Editing a minibinder against a NifU C-terminal domain protein

Target, a NIF system FeS cluster assembly NifU C-terminal domain-containing protein from Phycisphaerae (possibly one domain of it): MSKKQVESILEELRPAIQADGGDVHLVDITTDGVVQVRFEGECLRCPSRDMTLRSGIETTLRNRLQSITGVEEVNN

Starting minibinder, 72 residues: SNLSPSARRFRHFIIVAYNSILDSWDEEIDENGGSEALRRRVESLRREFLRMFGDDFPHIIERFDRVLRRIN

Predicted structure:
């Protein structure tokens, strides 16, 4: 599994995320298959919207890439 | 009245995310044909989608049903 496949999927989703006033960046993928992302944008920090957005990204990755087990936000 | 701008943008994201999954399944069927494993995955996600969103996205439900018909 390579970061290229995850990045390609995130690129497909990014325009819809950007329309919501935010953005998402791939940081790394753990050996356990957890995709680490960094979110930007003030509106993405609303608790209910953040959970829905994160769930949608995770669902997309897990259903398109079998090695992916989850998504988590990291801050750098 | 209509959905707020914030609600419209979240709705758009859900449409984009689930259409990308459905598109990838259509491609898998085109290239490799359907399989029982794929059918079960499609049915499982459809059931979860209905539990989460109900009838709010009827065109996505229609796409799920179309993919399932292609498998069998």
């Amino acid at each position: 599994m390579s970061k290229k496949q995850v990045e390609s999927i995130l690129e497909e989703l990014r325009p819809a995320i950007q329309a919501d006033g935010g953005d998402v960046h791939l940081v790394d993928i753990t050996t356990d298959g957890v995709v680490q992302v960094r979110f930007e944008g003030e509106c993405l920090r609303c608790p209910s919207r953040d959970m829905t957005l994160r769930s949608g990204i995770e669902t997309t990755l897990r259903n398109r890439l079998q090695s992916i087990t989850g998504v988590e936000e990291v801050n750098n | 009245s209509n959905l707020s701008p914030s609600a419209r943008r979240f709705r758009h994201f859900i449409i984009v995310a689930y259409n990308s999954i459905l598109d990838s399944w259509d491609e898998e069927i085109d290239e490799n044909g359907g399989s029982e494993a794929l059918r079960r995955r499609v049915e499982s996600l459809r059931r979860e989608f209905l539990r989460m969103f109900g009838d709010d996205f009827p065109h996505i439900i229609e796409r799920f049903d179309r993919v399932l018909r292609r498998i069998n």

The site is mostly helical, drawing on target residues from Glu12 to Asp20 and from Cys46 to Gln66. It combines nonpolar side chains, such as Leu13, Ala16 and Ile17, with polar and charged ones, such as Asp20, Asn63 and Arg64. The starting binder faces it mainly with helix 1.

All structures and binding effects here are computed predictions, not experimental findings. Each round edits the incumbent, the best design so far.

Round 1. What verdict would you give p.Arg9Tyr/p.Ile21Gln/p.Ser24Ala for binding the target? Result: Very unfavourable; predicted binding falls sharply, and the starting design stays. On binder helix 1, Arg9 forms a salt bridge with target Asp20, Ile21 rests against target Thr59, Thr60 and Asn63, and Ser24 meets target Arg64. The edits remove a charge, a hydrophobic side chain and a hydroxyl together. The variant cannot be placed reliably, and no single edit can be blamed.

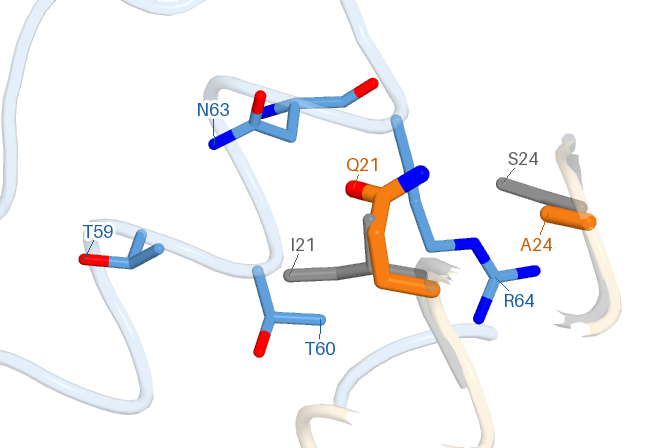
Edits p.Ile21Gln/p.Ser24Ala laid onto the earlier pose, with old side chains gray, new ones orange, and target Thr59, Thr60, Asn63 and Arg64 blue. Here and below, any dashes link polar atoms that lie close in one sampled model; some don't hold up in repeat predictions, and the text doesn't count them.

Round 2. Can you predict the consequence of p.Phe13Tyr/p.Ile14Val/p.Tyr18Trp for target engagement? Result: Much weaker engagement is predicted, so the edits are dropped. On binder helix 1, Phe13 sits in a nonpolar patch including target Leu13, Ala16 and Ile17, Ile14 grazes target Thr52, and Tyr18 leans on target Thr59. Burying a tyrosine hydroxyl in that patch could be costly, but the variant has no dependable pose, and the smaller valine or bulkier tryptophan may also matter.

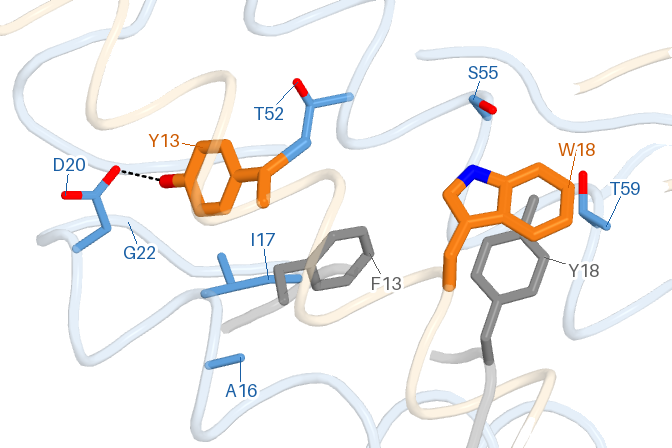
Edits p.Phe13Tyr/p.Tyr18Trp, with target residues including Ala16, Ile17 and Thr59.

Round 3. Can you tell whether p.Ile14Met improves or worsens binding? Result: It improves predicted binding and enters the incumbent. Binder Ile14, on helix 1, only brushes target Thr52, whereas Met14 settles against target Gly56. A flexible, unbranched side chain may reach more easily into the space that glycine leaves on a helix. The gain comes despite a lost hydrogen bond between binder Ser6 and target Arg49.

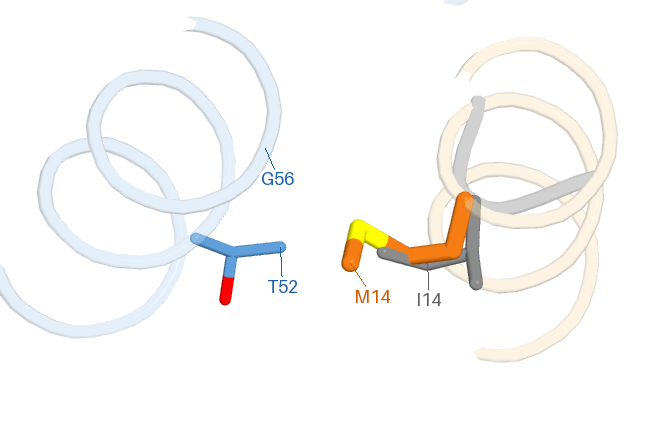
Edit p.Ile14Met, with target Thr52 and Gly56.

Round 4. How does p.Trp25Gln/p.Arg41Tyr affect recognition of the target? Result: Predicted recognition suffers badly, and the incumbent stands. Binder Trp25, on helix 1, lies against target Asn63. Binder Arg41, on helix 2, hydrogen-bonds to that residue's backbone and touches target Gln66. Glutamine lacks the broad ring and tyrosine the guanidinium group, so either edit could loosen this end of the interface, though no trustworthy pose shows how.

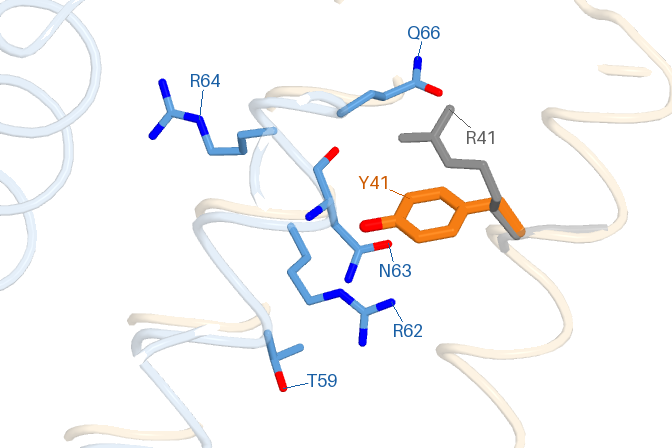
Edit p.Arg41Tyr laid onto the earlier pose, with target residues including Asn63 and Gln66.

Round 5. Does p.Ile21Leu make this binder stickier to the target? Result: No, it is predicted to be far less sticky, and isoleucine stays. Binder Ile21 fits against target Thr59, Thr60 and Asn63, while the leucine variant finds no convincing placement. The two side chains match in size and are both hydrophobic, which suggests that this helix 1 position depends on shape, particularly where the side chain branches.

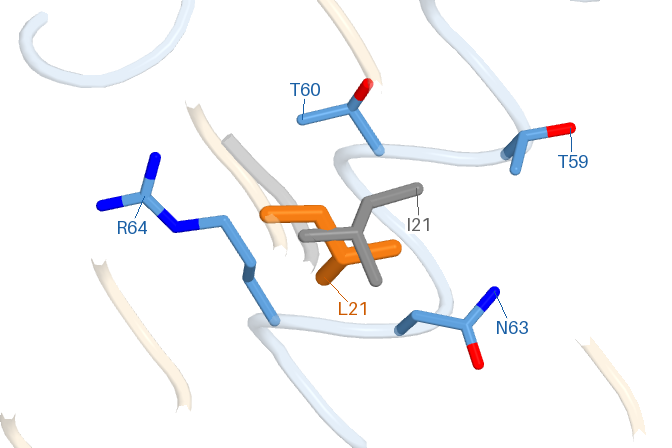
Edit p.Ile21Leu, with target Thr59, Thr60, Asn63 and Arg64.

Round 6. Does p.Val16Phe favour binding or disfavour it? Result: It disfavours predicted binding and is not kept. Binder Val16, on helix 1, contacts target Ala16; Phe16 lies against target Glu12 and Leu13 instead. The large ring finds new neighbours, but a compact side chain seems to suit the space beside the alanine better.

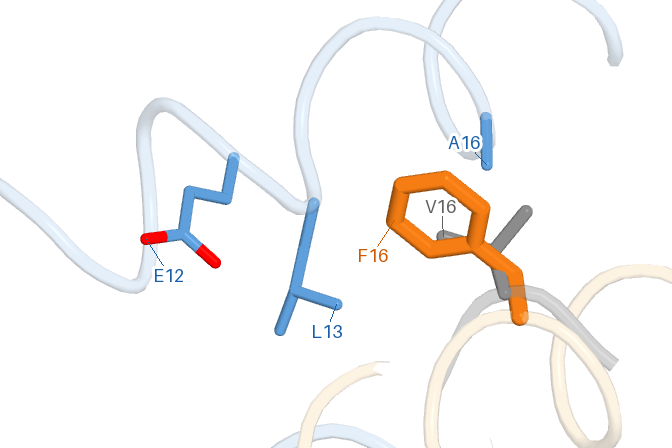
Edit p.Val16Phe, with target Glu12, Leu13 and Ala16.

Round 7. What verdict would you give p.Arg9Asn/p.Leu45Gln? Result: Unfavourable; predicted binding goes down, and the incumbent holds. Binder position 9 trades its salt bridge with target Asp20 for a hydrogen bond. On binder helix 2, Leu45 touches target Thr59, whereas polar Gln45 meets target Asn63. Binder Ser20 also gains a hydrogen bond to target Glu12. This round alone cannot say which edit carries the cost.

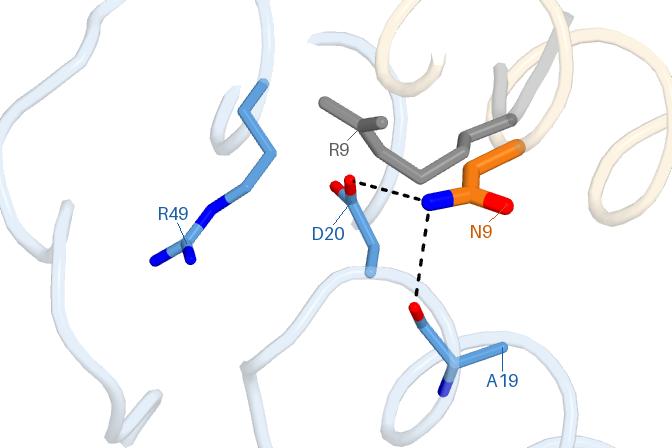
Edit p.Arg9Asn, with target Ala19, Asp20 and Arg49.

Round 8. What consequence do you predict for target engagement from p.Ser6Asp/p.Leu45Met? Result: Much weaker engagement is expected, and neither edit is kept. Binder Ser6, on helix 1, has no stable target contact, while Leu45 rests on target Thr59. Aspartate might be repelled by target Asp20, and methionine might fit less well than leucine, but without a reliable pose both ideas remain guesses.

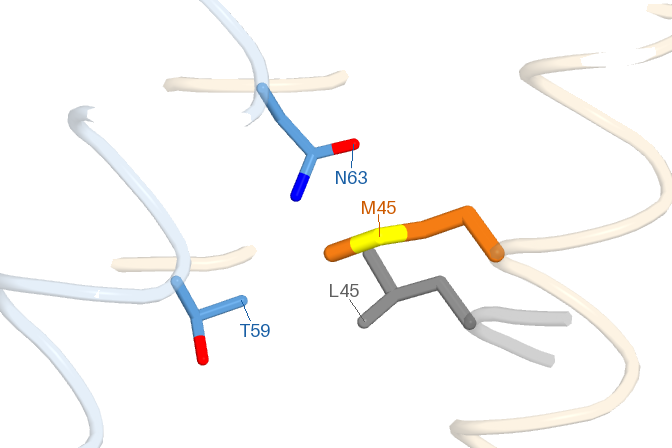
Edit p.Leu45Met, with target Thr59 and Asn63.

Round 9. Can you tell whether p.Arg9Asn alone improves or worsens binding? Result: Neither; the prediction looks neutral, and the incumbent is unchanged. Binder Asn9 hydrogen-bonds to target Asp20 and touches target Ala19, apparently making up for the lost salt bridge. This points to p.Leu45Gln as the likely liability in round 7.

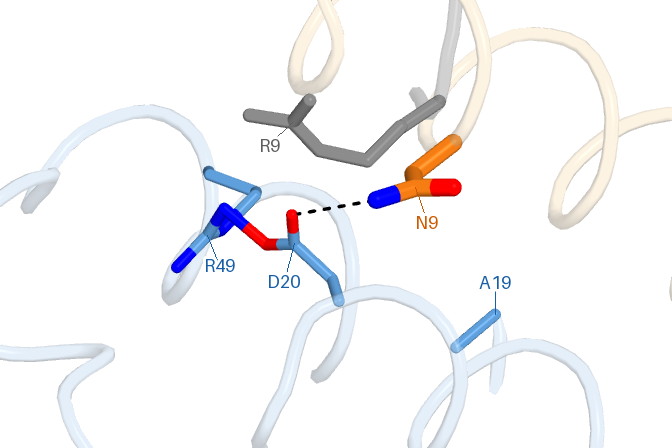
Edit p.Arg9Asn, with target Ala19, Asp20 and Arg49.

Round 10. How does p.His59Glu affect recognition of the target? Result: Predicted recognition looks essentially the same, so the edit is not adopted. Binder position 59 lies on helix 3, where neither histidine nor glutamate keeps contact with the target. That probably explains why the added negative charge matters so little.

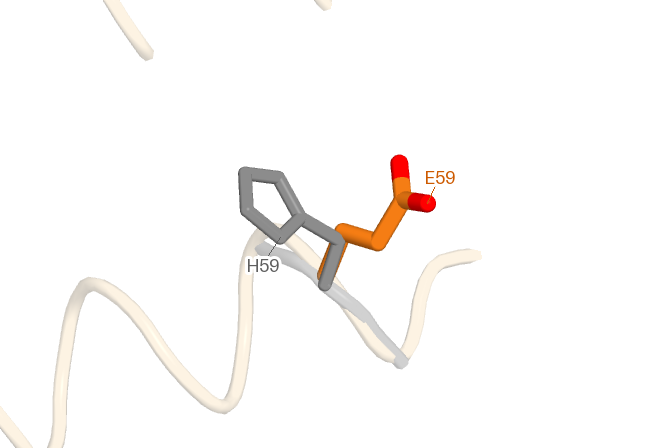
Edit p.His59Glu, with no target residue close enough to draw.

Round 11. Does p.Ser6His/p.Arg9Asn/p.Met52Lys make this binder stickier? Result: Yes, it is predicted to be stickier, and all three edits join the incumbent. Binder Asn9 again replaces the salt bridge to target Asp20 with a hydrogen bond. Binder His6 grazes the same aspartate, and Lys52, on helix 2, brushes target Ser55; neither predecessor has a lasting contact. Since p.Arg9Asn alone is neutral, the gain probably involves one or both of its companions.

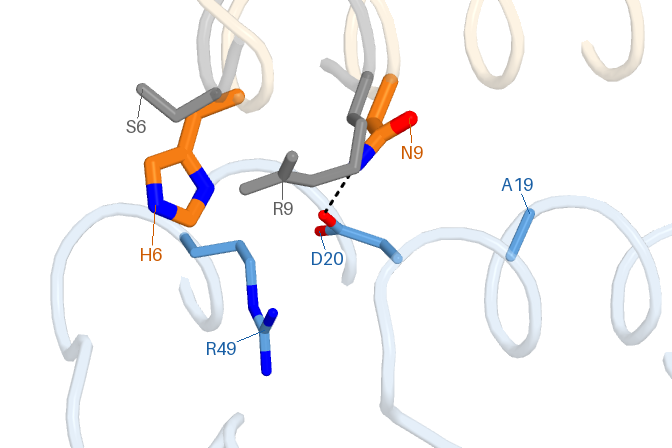
Edits p.Ser6His/p.Arg9Asn, with target Ala19, Asp20 and Arg49.

Round 12. Does p.Leu45Ala favour binding or disfavour it? Result: It disfavours predicted binding, and leucine stays. Binder Leu45 now lightly touches target Thr59 and Asn63, while Ala45 grazes only the asparagine. Binder Ser20 gains a hydrogen bond to target Glu12, and Arg41 a contact with target Gln66, without offsetting the loss. Alongside the glutamine and methionine variants, this suggests that leucine's nonpolar bulk and shape help seat helix 2.

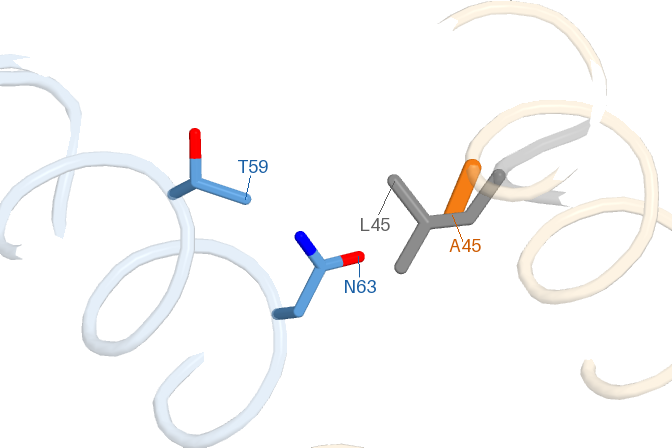
Edit p.Leu45Ala, with target Thr59 and Asn63.

Round 13. What verdict would you give p.Phe49Leu? Result: Favourable; predicted binding goes up, and the edit is carried forward. Neither side chain at this helix 2 position steadily touches the target, but contacts along helix 1 shift. Binder Phe10 moves from target Thr52 to Met51, and binder Phe13 from target Leu53 to Thr52. Binder Met14 gains target Ser55, while binder His12 loses target Ala16. The smaller leucine may act indirectly, by changing how the binder's helices pack.

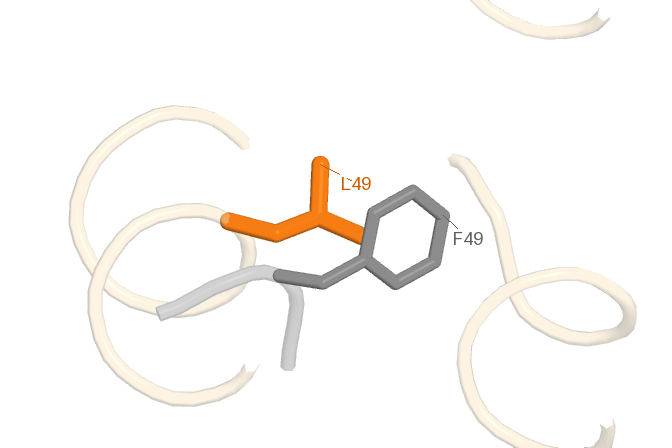
Edit p.Phe49Leu, with no target residue close enough to draw.

Round 14. Can you predict the consequence of p.Ser24Gln/p.His59Glu for target engagement? Result: Stronger engagement is predicted, and both edits enter the incumbent. Binder Ser24 simply touches target Arg64, whereas the longer Gln24 hydrogen-bonds to both its side chain and its backbone. Binder Ser20 and Ile21 also come to rest against that arginine, though Ser20 loses its hydrogen bond to it. Binder Glu59 still has no stable contact and is neutral alone in round 10, so Gln24 is the likelier contributor.

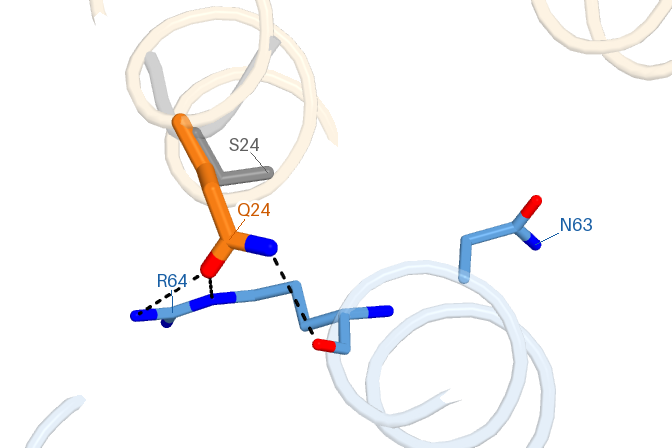
Edit p.Ser24Gln, with target Asn63 and Arg64.

Round 15. Can you tell whether p.Asn9Arg improves or worsens binding? Result: It worsens predicted binding, so asparagine stays. Binder Arg9 regains the salt bridge to target Asp20 in place of asparagine's hydrogen bond. The two residues are about equal in round 9, so the preference seems to depend on the edits adopted since, perhaps nearby binder His6. The contacts alone do not explain it.

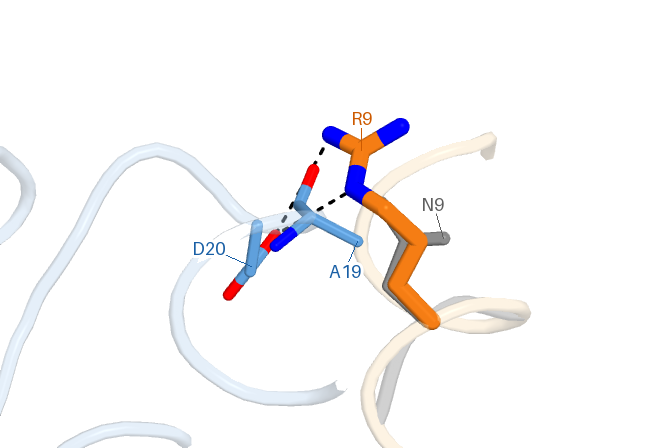
Edit p.Asn9Arg, with target Ala19 and Asp20.

Round 16. How does p.Ile21Lys/p.Trp25Arg affect recognition of the target? Result: Predicted recognition suffers severely, and the incumbent stands. Binder Ile21 nestles among target Thr59, Thr60, Asn63 and Arg64, and binder Trp25 also covers the asparagine. The variant yields no credible bound arrangement. Replacing both with positive side chains near target Arg64 plausibly sacrifices packing and adds repulsion, though their shares cannot be separated.

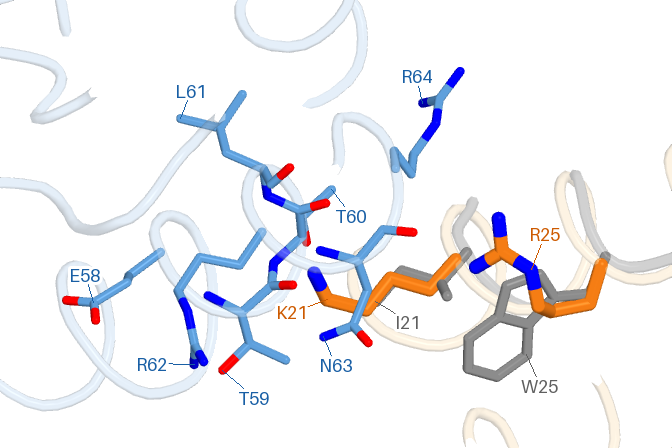
Edits p.Ile21Lys/p.Trp25Arg laid onto the earlier pose, with target Glu58 through Arg64.

Round 17. Does p.Val16Gly make this binder stickier? Result: No, it is predicted to be far less sticky, and valine stays. Binder Val16 lightly touches target Glu12, Leu13 and Ala16; Gly16 holds none of these contacts. Binder Phe10, Phe13 and Met14 also lose the contacts gained in round 13, the last two shifting to target Leu53 and Gly56. So large a loss from such light contacts suggests that glycine also destabilises helix 1.

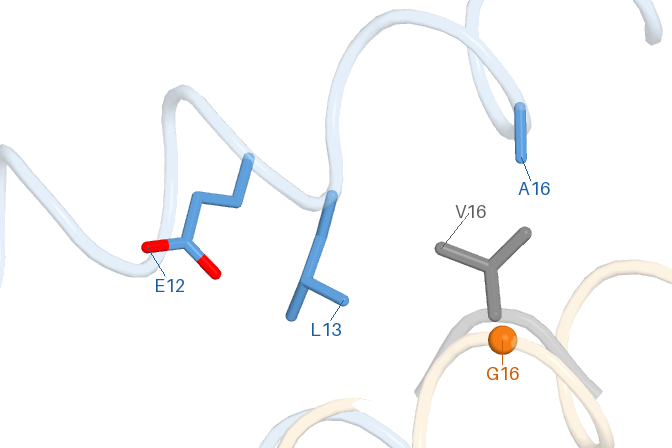
Edit p.Val16Gly, with target Glu12, Leu13 and Ala16.

The best design overall is the incumbent from round 14, carrying p.Ser6His/p.Arg9Asn/p.Ile14Met/p.Ser24Gln/p.Phe49Leu/p.Met52Lys/p.His59Glu. It is predicted to bind far better than the start, with a confidently modelled interface.

Final sequence: SNLSPHARNFRHFMIVAYNSILDQWDEEIDENGGSEALRRRVESLRRELLRKFGDDFPEIIERFDRVLRRIN

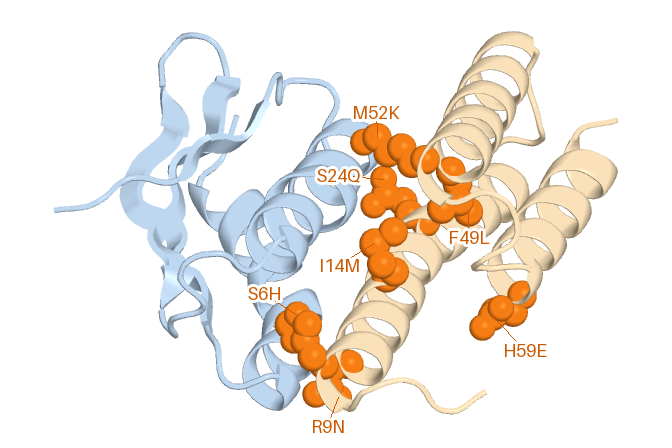
The whole final complex, with the target pale blue, the binder pale orange, and side chains that differ from the start as orange spheres.

The predictions favour a binder whose first helix presents a hydrophobic middle: Phe13 against target Leu13, Ala16, Ile17, Thr52 and Gly56, Phe10 against target Met51, and flexible Met14 against target Ser55. They also favour compact valine at binder position 16 and isoleucine's particular shape at 21, beside target Thr59 and Thr60.

At the ends they favour hydrogen-bonding side chains: binder His6 and Asn9 for target Asp20, Gln24 for target Arg64, and Arg41 for the backbone of target Asn63, a residue also covered by binder Trp25. On binder helix 2, Leu45 meets target Thr59, Phe53 meets target Met51 and Ser55, and Leu49 appears to help indirectly.

The predictions argue against leucine at binder position 21, glycine or phenylalanine at 16, alanine and probably glutamine at 45, and arginine at 9 once the other final edits are present. Tyrosine at 13 or 41, aspartate at 6, and polar or charged replacements at 21 and 25 also merit caution, although they are tested only in combination with other edits.